# Shaping a helical minibinder around a phenylalanine loop

A phenylalanine, sitting in a loop just after a glutamine and an isoleucine, was the most distinctive residue of this site on the N-acetyltransferase 9-like protein from Mortierella. The starting binder was a 76-residue helical miniprotein.

Target sequence: MRTNERTVLVGDKCVLVPYLKRHVDHYNKWMQSPELLEMTASEPLTLEEEYEMQESWRVDENKCTFIILAKENPELEITAENALAQKMVGDVNLFFNDHDDPHSAEIEIMIAEPSYRRKGMGLEAIRMMITYAYESLGTKRITAKISTENEGSIQLFLTQLGFNQIGYSQIFEEVTLERILSSRSASPSPTKPSQDPTDENKGEAFQVEDNDGDFGQPVLTQARFETLELNPEDLDHN

Starting binder: MSEKEKERRKLEIAFISEISKLEARYDITQDMLDSPEGGSLSSAERLSLYREAKRLTKKMDRAYEKFELRMEEFRQ

All structures and outcomes here were model predictions, and experiments might show something different.

Binder helices 1 and 3 met the target loop of Q170, I171 and F172, while helix 3 also reached a glutamate-rich helical patch around target E49. Each variant was made from, and compared with, the working design, meaning the best one so far. Mutations always refer to the binder.

## The aromatic loop and the helical patch

The first variant made A63->Y in helix 3, where the alanine rested against target F172. It ranked lower than the starting design. No reliable binding pose emerged, perhaps because a tyrosine ring could not fit where a methyl group had met the phenylalanine.

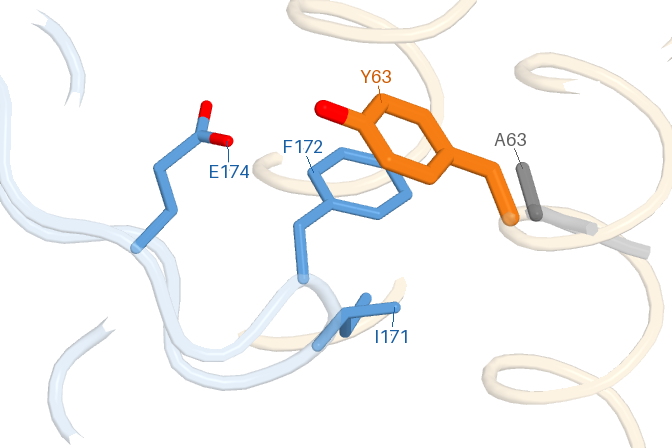
A63->Y beside target I171, F172 and E174, with the old side chain gray, the new one orange and target residues blue. Only one of the repeated predictions is pictured each time, with dashes for its possible hydrogen bonds; the description keeps to bonds found in a majority of the models.

Four mutations came together next: E7->Q, A44->M, E45->D and L47->F. In helix 3, A44 had packed against target E52, L47 had touched target E49, and E45 had grazed target S56 and V59; E7, in helix 1, had brushed target Q170. The combination was expected to hurt, and its placement on the target was uncertain. Larger side chains at 44 and 47 may have crowded the patch, though neither was tested alone.

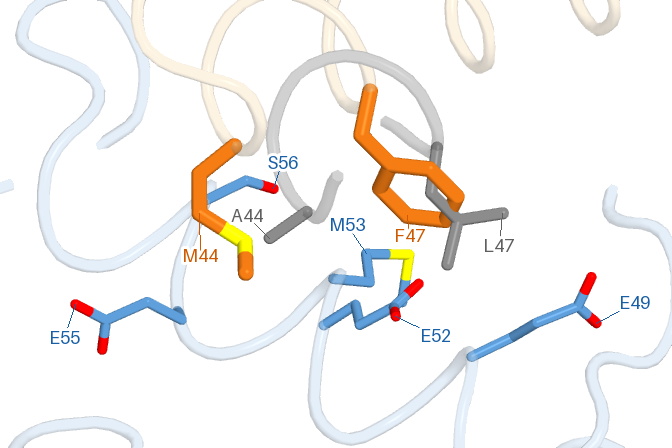
A44->M and L47->F facing target E49, E52, M53, E55 and S56.

F15->I replaced a helix 1 ring that lay against target I171. This variant scored below the working design and had no dependable pose. Isoleucine is also hydrophobic, but its smaller, branched shape probably could not supply the same packing surface.

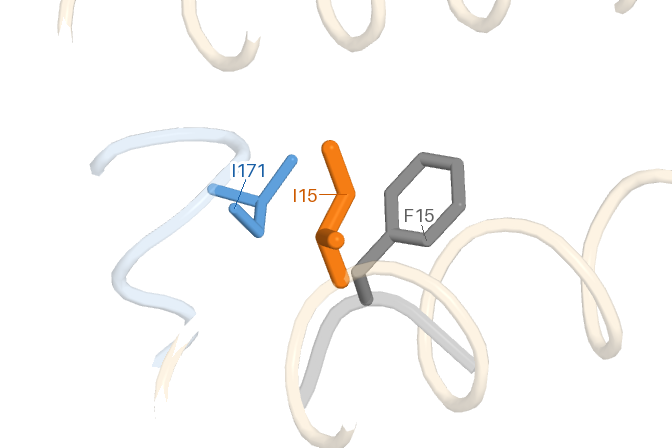
F15->I next to target I171.

Target I171 also touched F67 of helix 3, the subject of F67->L. The leucine variant ranked lower, and could not be placed with confidence. Together, the two results suggested that I171 was better covered by broad aromatic faces than by aliphatic side chains.

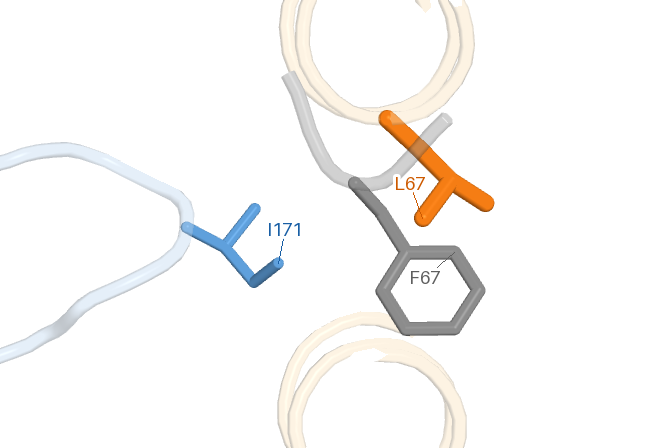
F67->L next to target I171.

## Charged and peripheral positions

K59->R exchanged one basic residue for another in helix 3, where the lysine had only skimmed target A41 and F172. The variant ranked higher and became the working design. R59 packed on target F172 and formed a salt bridge with target E174, although binder R51 lost its contact with target M53. Arginine's longer reach and flat guanidinium group plausibly let it serve the ring and the carboxylate at once.

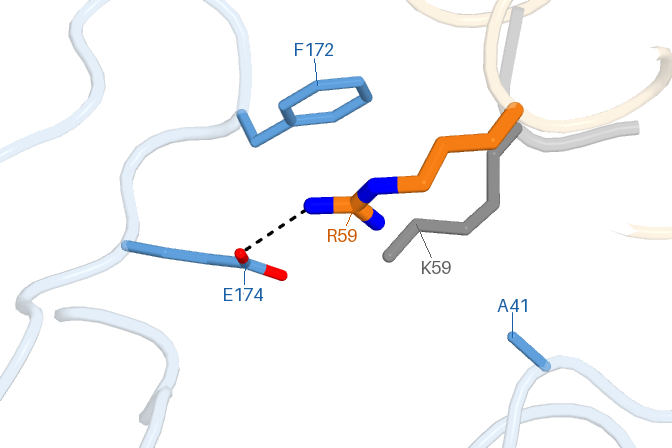
K59->R among target A41, F172 and E174.

In helix 1, I28 leaned on target H99, and I28->R put a charge there. The ranking was essentially unchanged, so isoleucine stayed. The arginine found no lasting partner on the target, which suggested that the H99 contact contributed little.

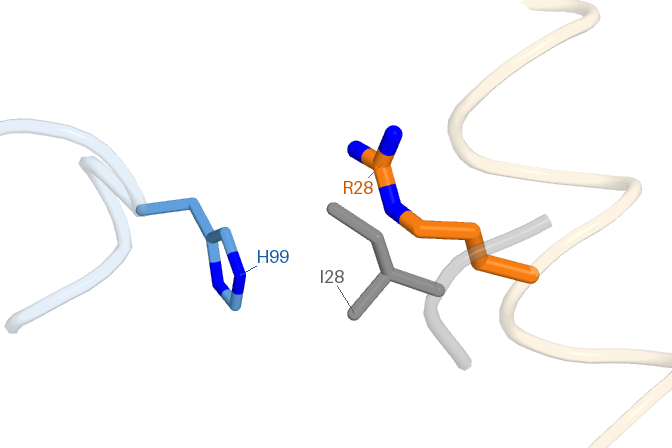
I28->R near target H99.

R51->Q altered a helix 3 residue that packed on target L45 and E49 and hydrogen-bonded to the backbone of the latter. It was expected to help, and was carried forward. Yet Q51 made only glancing contact with target S56 and D60, so the contacts did not explain the gain.

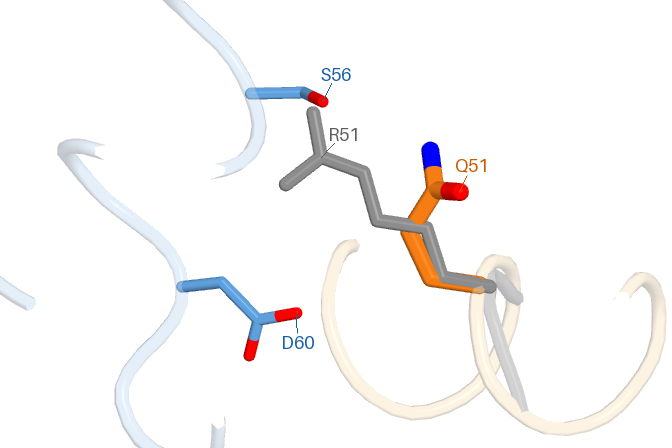
R51->Q near target S56 and D60, with the old binder laid onto the new pose.

Another variant combined L22->F, I28->R, R55->S and R59->H. Beforehand, L22 touched target F172, I28 touched target H99, and R55 formed salt bridges with target E106 and E108. R59 linked target F172 and E174, close to the like charge of target K145. The set scored below the working design.

F22 still met target F172 and R28 brushed target H99, while S55 hydrogen-bonded to the backbone of target A41 and H59 packed on that alanine. Losing the salt bridges of both arginines may have outweighed these contacts and some added packing elsewhere, but the cost could not be assigned to one mutation.

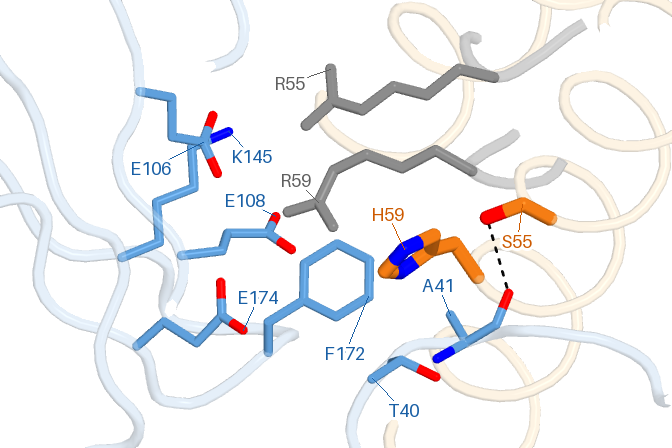
R59->H and R55->S with target A41, E106, E108, F172 and E174.

R25->A, K58->M, R59->P and K66->Y then replaced four basic residues. R25 had bonded to the backbone of target N97, K58 had lain against target E43, R59 had engaged target F172 and E174, and K66 had packed on target I171 and F172. This variant ranked far lower, with no convincing pose. Proline could have distorted helix 3, and removing positive charge beside an acidic surface could have added to the damage.

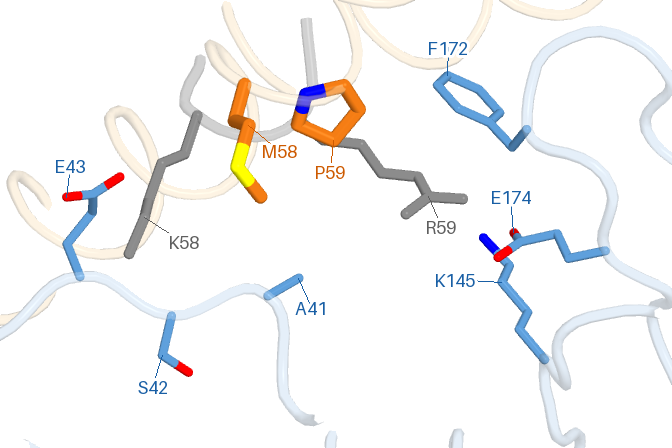
R59->P and K58->M with target A41, E43, F172 and E174.

## The polar edge of the loop

E18 of helix 1 hydrogen-bonded to target S169 and packed on target I171 and F172. The mutation E18->M was expected to hurt badly. The model no longer settled on a pose; methionine has a similar length but lacks the carboxylate, so the polar end of the side chain probably mattered.

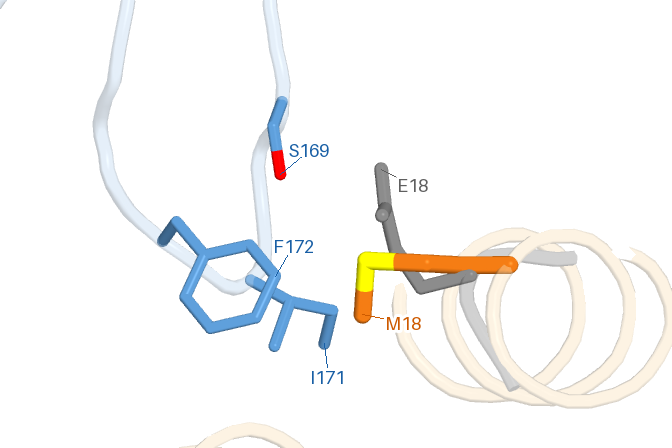
E18->M beside target S169, I171 and F172.

K10->D, A14->E and R25->K in helix 1 were paired with Q51->Y in helix 3. K10 had no stable target contact, A14 touched target Q170, R25 bonded to the backbone of target N97, and Q51 grazed target S56 and D60. The variant scored far above the working design and replaced it, bringing all four mutations along.

E14 lay along target S169, Q170 and I171, hydrogen-bonding to the serine and to the backbone of the other two. Y51 packed on target L45, E49 and M53 and hydrogen-bonded to E49. Neither D10 nor K25 held a target contact. Elsewhere, K66 traded its packing on target F172 for a salt bridge with target E173, R70 gained a hydrogen bond to target Q170, and E18 released target S169 and I171.

A carboxylate suits exposed backbone NH groups, and tyrosine suits a patch that is part greasy and part polar. E14 and Y51 were therefore the likeliest contributors, though neither was isolated.

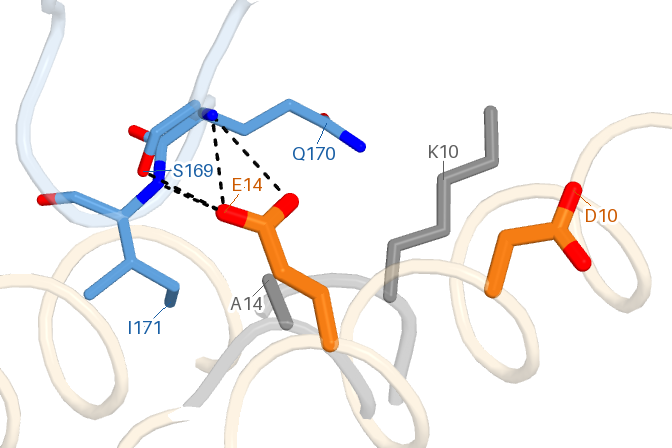
A14->E and K10->D alongside target S169, Q170 and I171.

## Packing against the loop

A63->M returned to the alanine facing target F172. The variant ranked far lower. M63 still touched the ring, but the binder shifted, E18 lost its contact with target F172, and A44 moved from target E55 and S56 to V59. Even a flexible side chain apparently needed more room than was available.

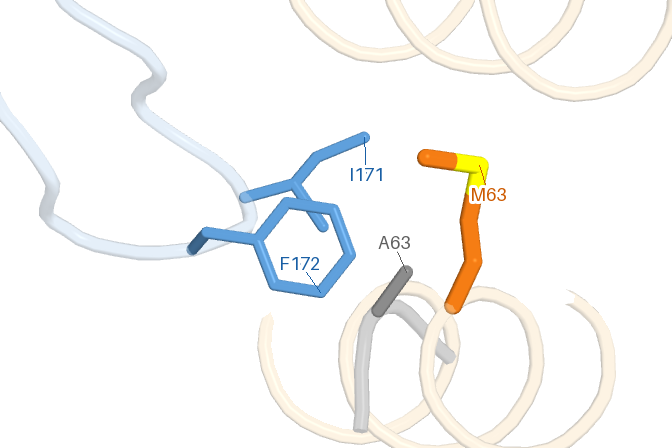
A63->M against target I171 and F172.

A63->V made a smaller addition at the same contact with target F172. It too scored far below the working design. Valine kept that contact, but E18 lost target F172, A44 lost target E55, and R59 lost its salt bridge to target E174. Since tyrosine, methionine and valine all fared worse, alanine's small size probably allowed its neighbours to close around the loop.

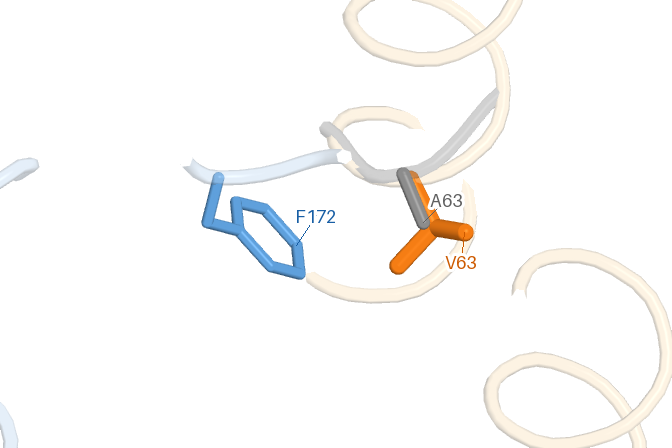
A63->V against target F172, with the old binder laid onto the new pose.

L11->V, E14->R, E18->H and A63->G changed both sides of the loop contact. L11 had packed on target Q170 and I171, E14 had bonded along target S169 to I171, and E18 and A63 had touched target F172. Together they were expected to hurt severely, and no trustworthy pose remained. Arginine could not accept the hydrogen bonds that E14 had, a plausible cause, but the effect of each mutation, including the glycine, stayed unresolved.

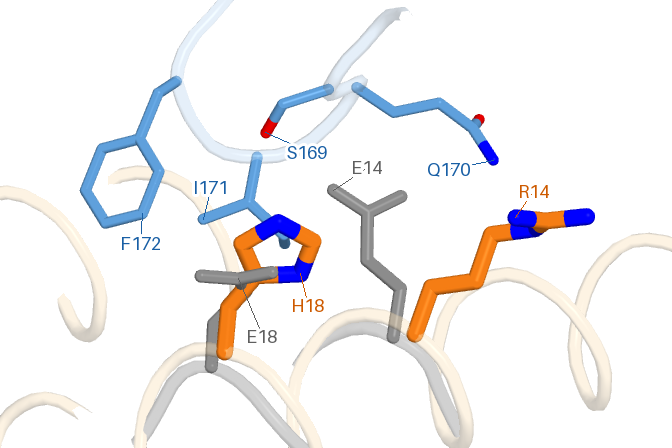
E14->R and E18->H near target S169, Q170, I171 and F172, with the variant laid onto the earlier design's pose.

L11->P changed only the leucine lying on target Q170 and I171. It ranked far lower and left the binding pose in doubt. Proline lacks the backbone NH that a helix uses for hydrogen bonding, so it likely disturbed helix 1 as well as removing packing.

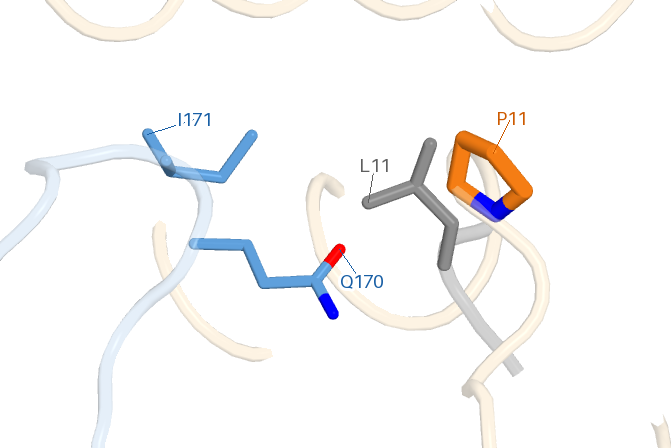
L11->P beside target Q170 and I171.

L11->W placed a large ring at that same contact with target Q170 and I171. It scored about level with the working design, which kept its leucine. W11 packed on both residues and hydrogen-bonded to Q170, while binder R70 lost its own bond to that glutamine. The position evidently had room, and one hydrogen bond may simply have replaced another.

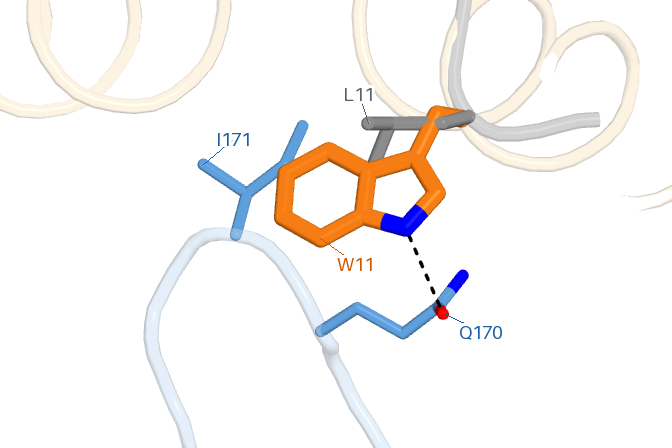
W11, from L11->W, beside target Q170 and I171.

## The flanks of the loop

K66->N shortened a helix 3 side chain that packed on target I171 and E173 and formed a salt bridge with the glutamate. The ranking barely moved, and lysine was retained. N66 instead hydrogen-bonded to the backbone of target I171, which may have offset the lost contacts.

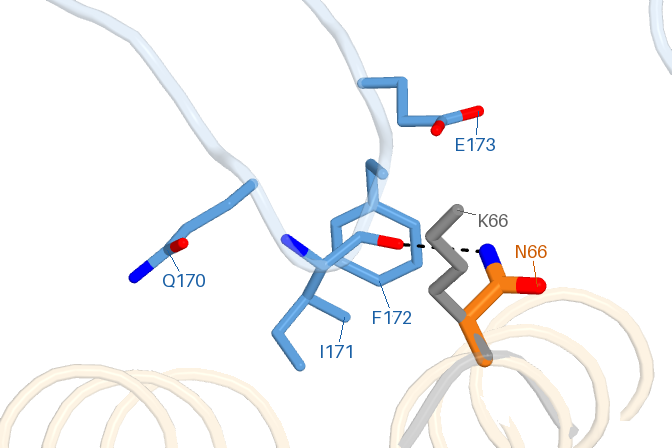
K66->N near target Q170, I171, F172 and E173.

E18->D removed one methylene from a residue whose remaining contact was with target F172. This variant ranked lower. D18 still touched the ring, so the contacts offered no clear explanation. Shorter reach or aspartate's weaker helix preference might have been responsible; with the methionine result, it suggested that both length and charge counted here.

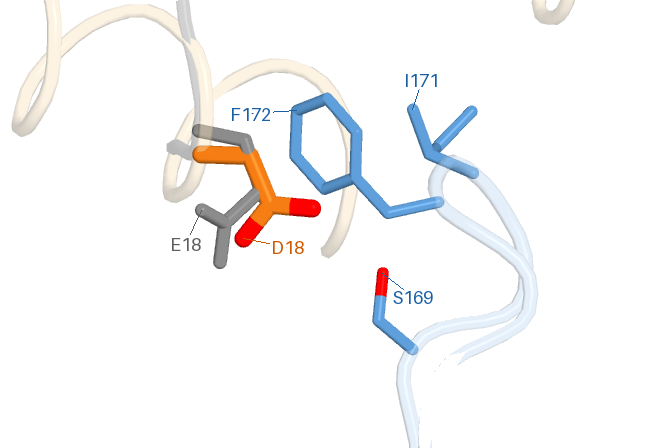
E18->D near target S169, I171 and F172.

## What this target wants from a binder

The best design overall carried K10->D, A14->E, R25->K, R51->Y (by way of glutamine) and K59->R. It ranked far higher than the start, with a confidently predicted interface.

Final binder: MSEKEKERRDLEIEFISEISKLEAKYDITQDMLDSPEGGSLSSAERLSLYYEAKRLTKRMDRAYEKFELRMEEFRQ

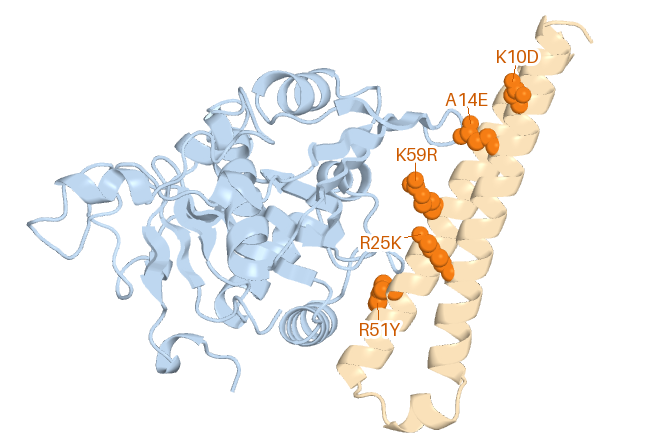
The final complex, with the target pale blue, the binder pale orange and side chains that differ from the start as orange spheres.

The predictions favored a close fit around the target loop. On the binder, that meant phenylalanines at 15 and 67 against target I171, a small alanine at 63 and a glutamate at 18 against target F172, and an arginine at 59 spanning target F172 and E174. The best design also used glutamate at 14 to bond along target S169 to I171, and tyrosine at 51 to cover target L45, E49 and M53, although their support came from a combined variant.

There was more freedom at binder position 11, which accepted leucine or tryptophan, at 66, which accepted lysine or asparagine, and at the peripheral position 28. The predictions argued against anything larger than alanine at 63, smaller aliphatic replacements for the two phenylalanines, shortening or neutralizing E18, and proline in the contacting helices. Variants that removed several basic residues facing the target's glutamates were also disfavored.